Mutations in a minibinder against a bacterial NIPSNAP domain-containing protein

The target was a bacterial NIPSNAP domain-containing protein, or possibly one domain of it.

Target sequence: MRFLEYETWRLKKDIDMEAYDKIIKDWFAFVVKNRQELFPEWVSAKYYRKTDRDGNPNGLFVMMFEYESLEGHHAYKERRKDWDGPYEAYKAVDPYQEFFELESVTTEYLQPQEVESWFDFSK

Starting binder sequence: SRIVRIFSKFEVDDLYELVHLFAPSLTPEDQAALDEFFARGAAEAPSDDLRRRWEEALAYFRRHIRRANERKRRQ

Backbone model:
């Protein structure tokens, strides 16, 4: 059963927005390139800006991570504890220290509820 | 302190990244405050499993602080 992580944050004041957009792009490229070795439990990650119902941004950003399972999420987080090993390079694309207002960060976890069906009309 | 306030927003297994990112720049005062924070997490843990995870995180923190302090002396 899939397991989701919903993380939100605000950016620090007066940061270089071009540099921030670049590090987010580089982060996605890093994950894609290293998916098999470093992120095998990951199914998707989707990046959003929060808005009101008229689409006006409110200053919050969202990353929605999807893992194969709760156990997969735990395995990834356990393996990621070794920042001196294969995850050392991952620090170079980490936006936390330079760009995030860390006191604003929230993390929530979601478990899809099994109903008879899910639908997706995008196809 | 502000650093403890930041660390307190995260679950213990997520703190390894913050230790890695912040260890090179922590003042001695912040190092001591975080050491106390991790020790308190272990002392107040409601289960043996959570206590063990806090103890492991504390050990990780101390190892990285020692490494960071050694690098500062060599520079």
């Amino acid at each position: 059963m899939r397991f989701l992580e919903y993380e939100t944050w605000r950016l620090k004041k007066d940061i270089d927005m071009e540099a921030y957009d670049k590090i987010i792009k580089d982060w996605f490229a890093f994950v894609v390139k290293n998916r098999q070795e470093l992120f095998p439990e990951w199914v998707s990650a989707k990046y959003y800006r929060k808005t009101d119902r008229d689409g006006n941004p409110n200053g919050l950003f969202v990353m929605m991570f999807e893992y194969e399972s709760l156990e997969g999420h735990h395995a990834y987080k356990e393996r990621r504890k070794d920042w001196d090993g294969p995850y050392e390079a991952y620090k170079a694309v980490d936006p936390y220290q330079e760009f995030f207002e860390l006191e604003s960060v929230t993390t929530e976890y979601l478990q899809p509820q099994e109903v008879e069906s899910w639908f997706d009309f995008s196809k | 302190s502000r650093i403890v306030r930041i660390f307190s927003k995260f679950e213990v297994d997520d703190l390894y990244e913050l230790v890695h990112l912040f260890a090179p720049s922590l003042t001695p005062e912040d190092q001591a405050a975080l050491d106390e924070f991790f020790a308190r997490g272990a002392a107040e843990a409601p289960s043996d499993d959570l206590r063990r995870r806090w103890e492991e995180a504390l050990a990780y923190f101390r190892r990285h602080i020692r490494r960071a302090n050694e690098r500062k002396r060599r520079q």

All structures and outcomes described here were computational predictions, not measurements.

For the binder mutation K9→R, in helix 1, the predicted change in binding was essentially nil. The lysine had rested against target E103 and hydrogen-bonded to its backbone. Arginine kept that bond and also reached the backbone of target V105, but gave up the packing, which may have offset the addition. The starting design remained the baseline, the best design so far and the parent of the next mutant.

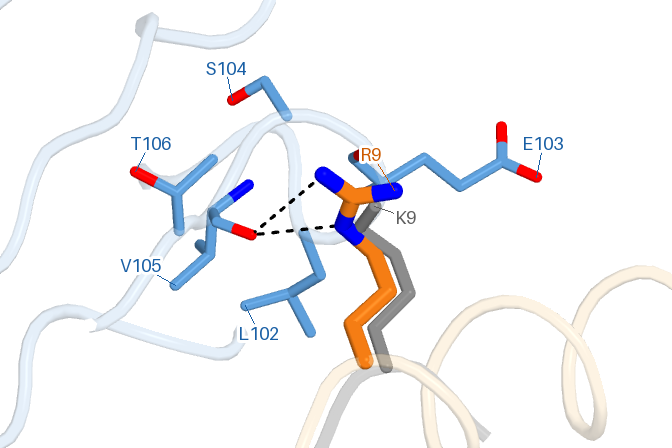
Binder K9→R beside target L102, E103, S104, V105 and T106, with the old side chain in gray, the new one in orange and target residues in blue. Only one of the repeated predictions is pictured each time, with dashes for its possible hydrogen bonds; the text counts only contacts that most of the models share.

Following R5→M/K9→E, the complex was predicted to be less stable. Both helix 1 residues had engaged target E103, binder R5 through a salt bridge. The mutant could not be placed reliably on the target, so its contacts were unknown. Removing positive charge and adding a carboxylate near a glutamate was a plausible cause, though neither mutation could be blamed individually. Neither was kept.

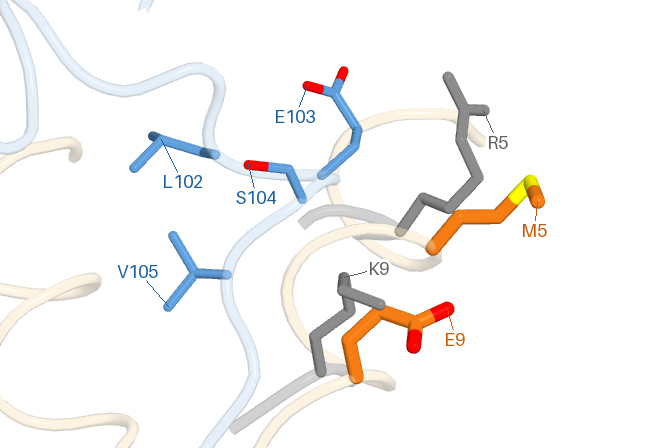
Binder R5→M/K9→E beside target L102, E103, S104 and V105.

Introduced into the baseline, K9→R/H64→K produced a large gain in predicted binding. Binder R9 hydrogen-bonded to the backbone of target E103 and V105, this time also packing against E103. In binder helix 4, a hydrogen bond from H64 to target D84 became a salt bridge from K64, whose charge is more dependable than that of histidine. Because K9→R alone had been neutral, the gain pointed to H64→K, either by itself or together with the arginine. This mutant became the baseline.

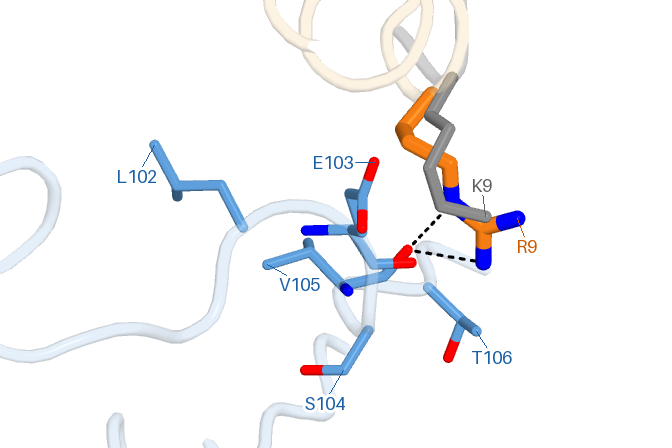
Binder K9→R, from the K9→R/H64→K mutant, beside target L102, E103, S104, V105 and T106.

In the models, I6→V/R67→L seemed to hurt binding. The smaller valine in helix 1 still lay against target L102, as isoleucine had. In helix 4, leucine could not replace the salt bridge from binder R67 to target D84 and found no lasting partner. That lost charge pair was the more visible explanation, but the mutations were not tested separately, and both were dropped.

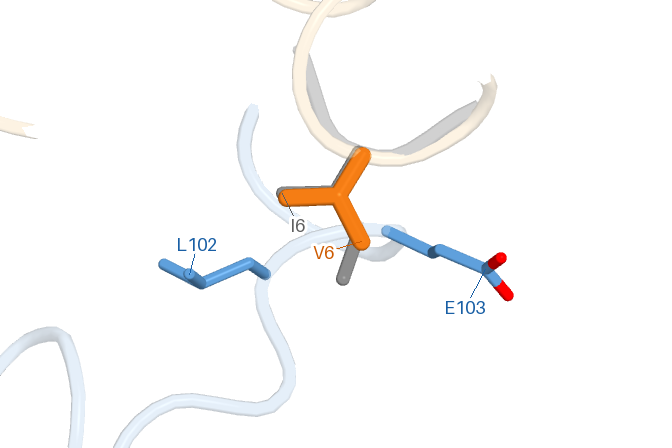
Binder I6→V beside target L102 and E103.

E17→T was evaluated for its effect on binding, and the prediction was unfavorable. From helix 2, the glutamate had formed a salt bridge with target R80 and packed against target W83, D94 and Y96. Threonine retained only the W83 contact. It removed a negative charge from beside D94, but that relief apparently did not repay the lost reach and charge pairing. The baseline kept E17.

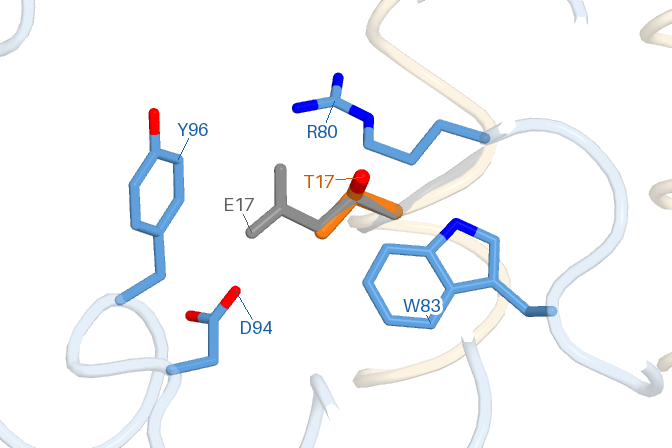
Binder E17→T beside target R80, W83, D94 and Y96.

Put simply, L18→M was predicted to make the binder hold the target less tightly. The helix 2 leucine had sat against target Y96, and methionine touched both Y96 and target L102. Meanwhile, neighboring binder E17 lost its own contact with Y96. The longer, more flexible side chain may have disturbed the fit around that ring, and it was not adopted.

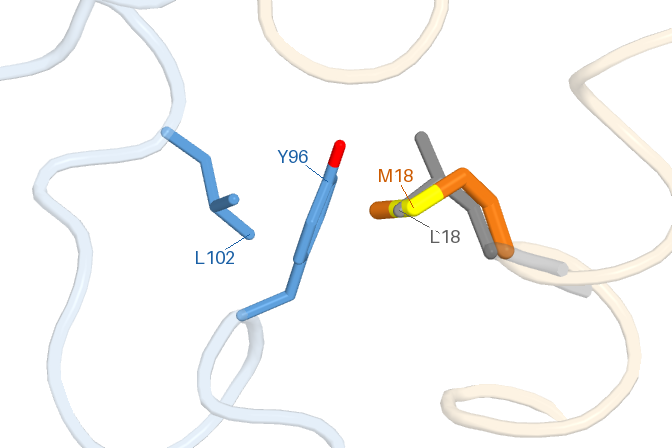
Binder L18→M beside target Y96 and L102.

For H20→S, the computed change in binding was an increase. Histidine at this helix 2 position had packed against target W83 and K91, whereas serine touched only W83. Binder K64 also came near the like charge of target K91, so the contacts offered no obvious reason for the gain. A small polar residue may simply have fitted more easily beside the tryptophan. H20→S joined K9→R/H64→K in the baseline.

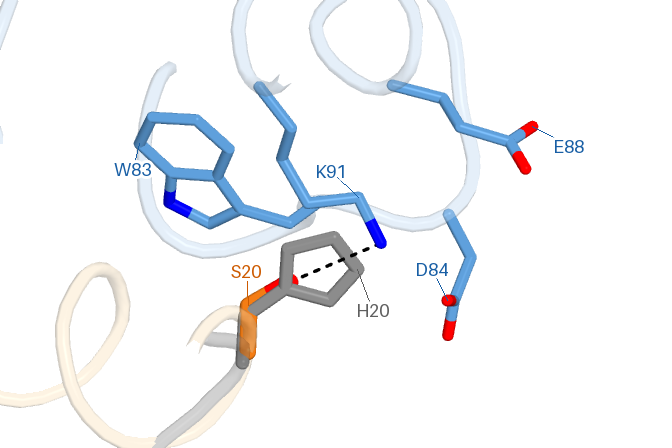
Binder H20→S beside target W83, D84, E88 and K91.

Following L18→I, the modelled complex was much less stable. Isoleucine met target Y96 as leucine had, but binder L21, a turn along helix 2, lost its packing against target K91. Branching closer to the backbone may have shifted how the helix sat. Together with the methionine result, this suggested that the site depended on leucine's shape as well as its hydrophobicity. The baseline retained L18.

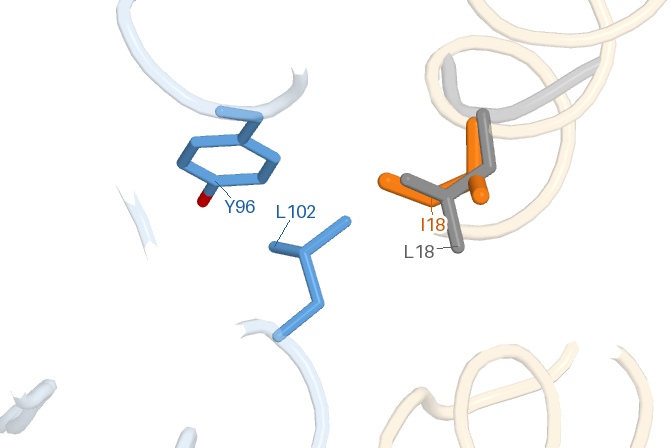
Binder L18→I beside target Y96 and L102.

Placed in the baseline, R2→H produced a large loss in predicted binding. The arginine near the start of helix 1 had formed salt bridges with target E101 and E103 and packed against the latter. No dependable bound arrangement emerged for the mutant. Histidine is shorter and mostly uncharged, so it probably could not hold this acidic patch. The mutation was discarded.

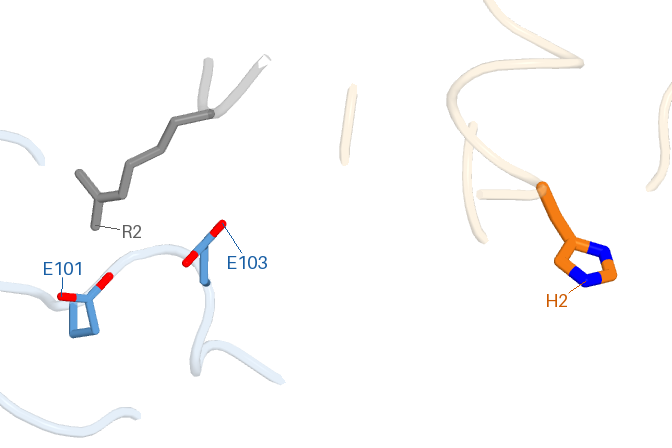
Binder R2→H, overlaid on the earlier design's pose, beside target E101 and E103.

S20→I seemed, by prediction, to hurt binding badly. Isoleucine kept serine's contact with target W83 and added packing against target K91. Elsewhere on helix 2, however, binder D14 lost its salt bridge to target R80, binder E17 came off target Y96, and binder L21 came off K91. The added bulk appeared to gain a local contact at its neighbors' expense, and serine stayed.

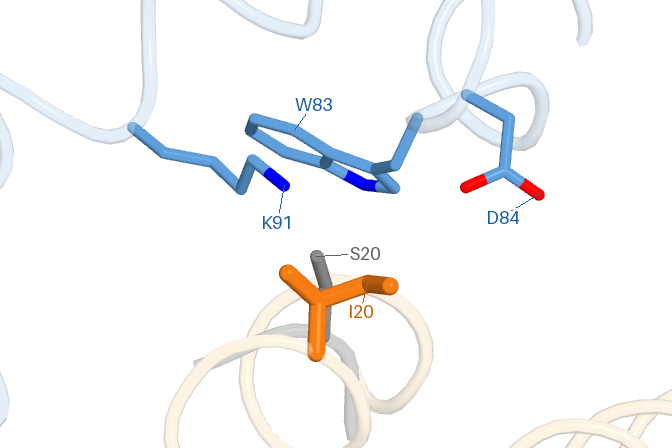
Binder S20→I beside target W83, D84 and K91.

When F10→Q/F22→M was evaluated for binding, the computed verdict was strongly unfavorable. Binder F10, in the loop after helix 1, had lain against target Y96 and V105, and binder F22, in helix 2, against target Q97 and L102. The mutant's position on the target was too uncertain to assign contacts. Losing the aromatic rings probably removed important nonpolar packing, although their separate contributions were unresolved. Both phenylalanines were retained.

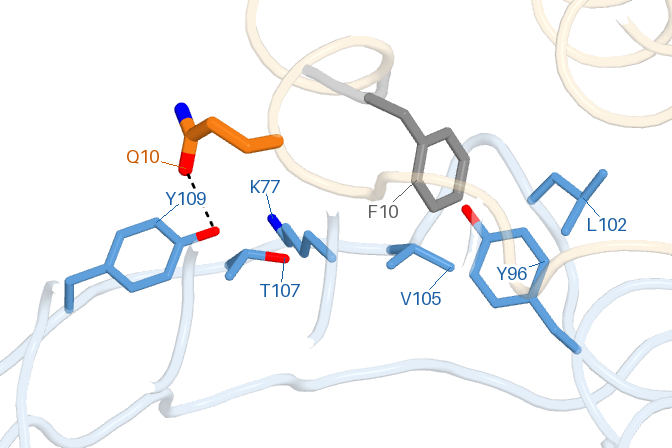
Binder F10→Q beside target K77, Y96, L102, V105, T107 and Y109.

In plain terms, Y16→L was expected to make the binder stick much less tightly. Leucine in this helix 2 position still touched target K81, as tyrosine had. Binder D13, however, lost its packing on K81, and binder E17 its packing on target Y96. D13 also moved away from the like charge of target E78, and binder I6 gained contact with target E103, evidently without making up the difference. The broad ring may have helped seat helix 2, and the baseline kept it.

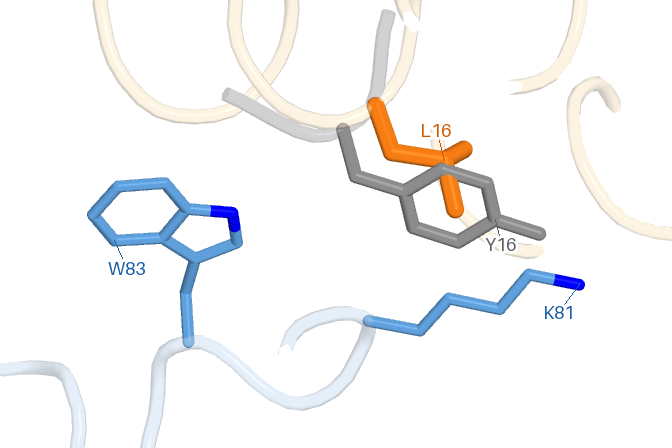
Binder Y16→L beside target K81 and W83.

For E17→N/K64→L, the predicted change in binding was a large decrease. Asparagine stayed against target W83 but lost the glutamate's salt bridge to target R80 and its contact with target Y96. Leucine only grazed target D84, with which the lysine had paired, and binder L21 slipped off target K91. Losing charge pairs on both helix 2 and helix 4 was a likely cause, though the cost could not be divided between them. The baseline was unchanged.

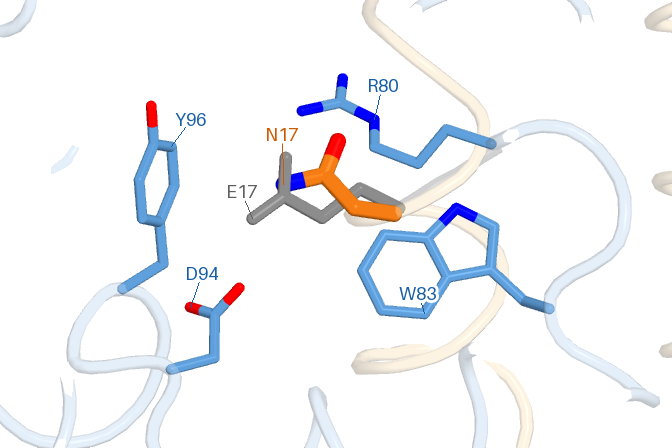
Binder E17→N beside target R80, W83, D94 and Y96.

Following E17→I/S20→D, the complex was computed to be far less stable. Isoleucine preserved packing on target W83 and Y96 but could not pair with target R80. Aspartate still touched W83 and gained packing and a salt bridge with target K91, while sitting near the like charge of target D84. Binder D13 lost packing on target K81, and binder L21 shifted from target K91 and D94 toward Q97, while binder I6 picked up target E103. The new contacts apparently did not compensate for the rearrangement. Neither mutation was tested alone, and neither was kept.

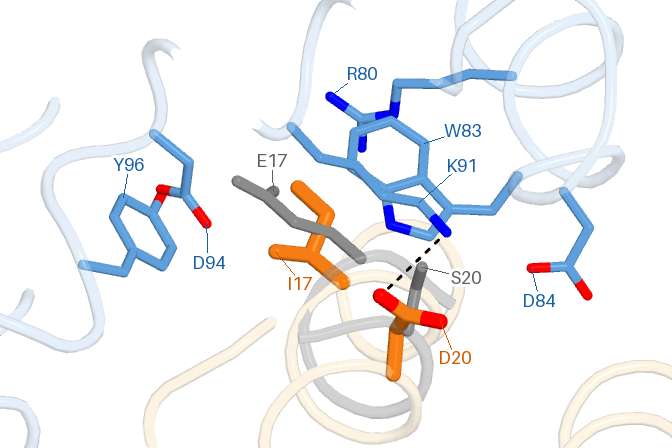
Binder E17→I/S20→D beside target R80, W83, D84, K91, D94 and Y96.

Introduced into the baseline, E17→R produced a gain in predicted binding. Glutamate had paired with target R80 while lying near the like charge of target D94. Arginine reversed this, pairing with D94 while lying near R80. It also preserved packing on target W83 and Y96 and added a hydrogen bond to Y96. Since the mutants carrying threonine, asparagine or isoleucine here had all fared worse, the site seemed to suit a long, charged side chain, with the hydrogen bond perhaps giving arginine its advantage. E17→R was carried into the baseline.

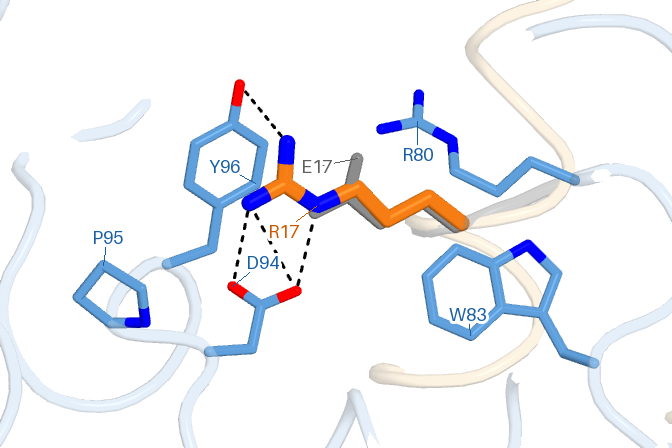
Binder E17→R beside target R80, W83, D94, P95 and Y96.

L34→G/D49→E seemed not to matter for modelled binding. These binder positions, in helices 3 and 4 respectively, made no persistent contact with the target before or after mutation. Binder L21 lost packing on target K91, and binder S25 lost a hydrogen bond to target Q97, without evident cost. This cautioned against treating the L21 contact with K91 as the sole explanation for earlier losses. The pair was not carried forward.

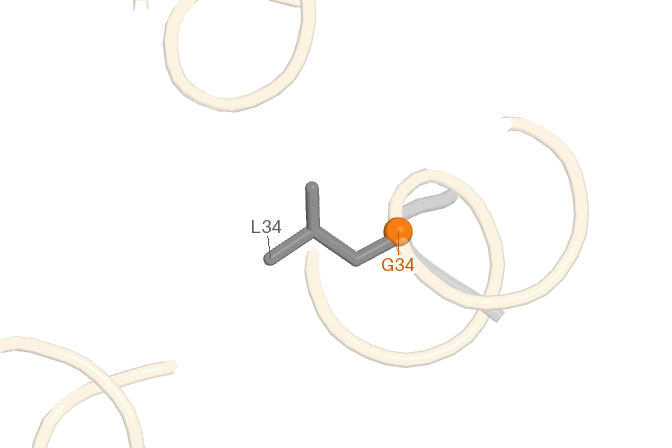
Binder L34→G, with no target residue near enough to be drawn.

The best design overall carried K9→R/E17→R/H20→S/H64→K. It was predicted to bind far better than the starting design, and its interface was modelled with confidence.

Final binder sequence: SRIVRIFSRFEVDDLYRLVSLFAPSLTPEDQAALDEFFARGAAEAPSDDLRRRWEEALAYFRRKIRRANERKRRQ

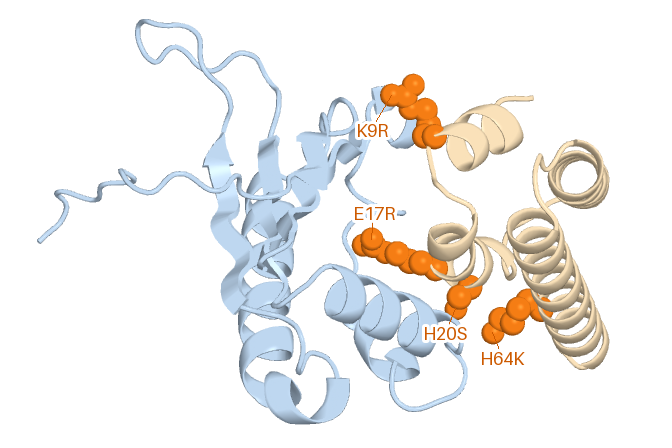
The whole final complex, with the target in pale blue, the binder in pale orange and side chains that differ from the start as orange spheres.

Taken together, the predictions favored long, positively charged binder side chains facing the target's acidic residues. On helix 1, that meant R2 against target E101 and E103, and R5 against E103. Either lysine or arginine at binder position 9 served the nearby target backbone, although K64 was only tested alongside arginine. On helix 4, the favored arrangement had both K64 and R67 paired with target D84.

Between those sites, the predictions favored a closely fitted helix 2. The preferred binder residues were arginine at 17 to reach target D94 and Y96, leucine at 18 against Y96, a small serine at 20 beside target W83 and K91, and tyrosine at 16 against target K81. Binder F10 and F22 supplied aromatic packing, though they were only tested together. Binder D13 and D14 paired with the target's basic K77, R80 and K81 patch, and binder L21 lay against target K91, D94 and Y96, but these positions were never varied.

The predictions argued against stripping positive charge from the binder near target E101, E103 or D84, replacing the binder's interface aromatics, putting a shorter neutral residue at binder position 17, or adding bulk at 20. Even conservative replacements for binder L18 were disfavored, and a new contact tended not to pay when it displaced others along helix 2.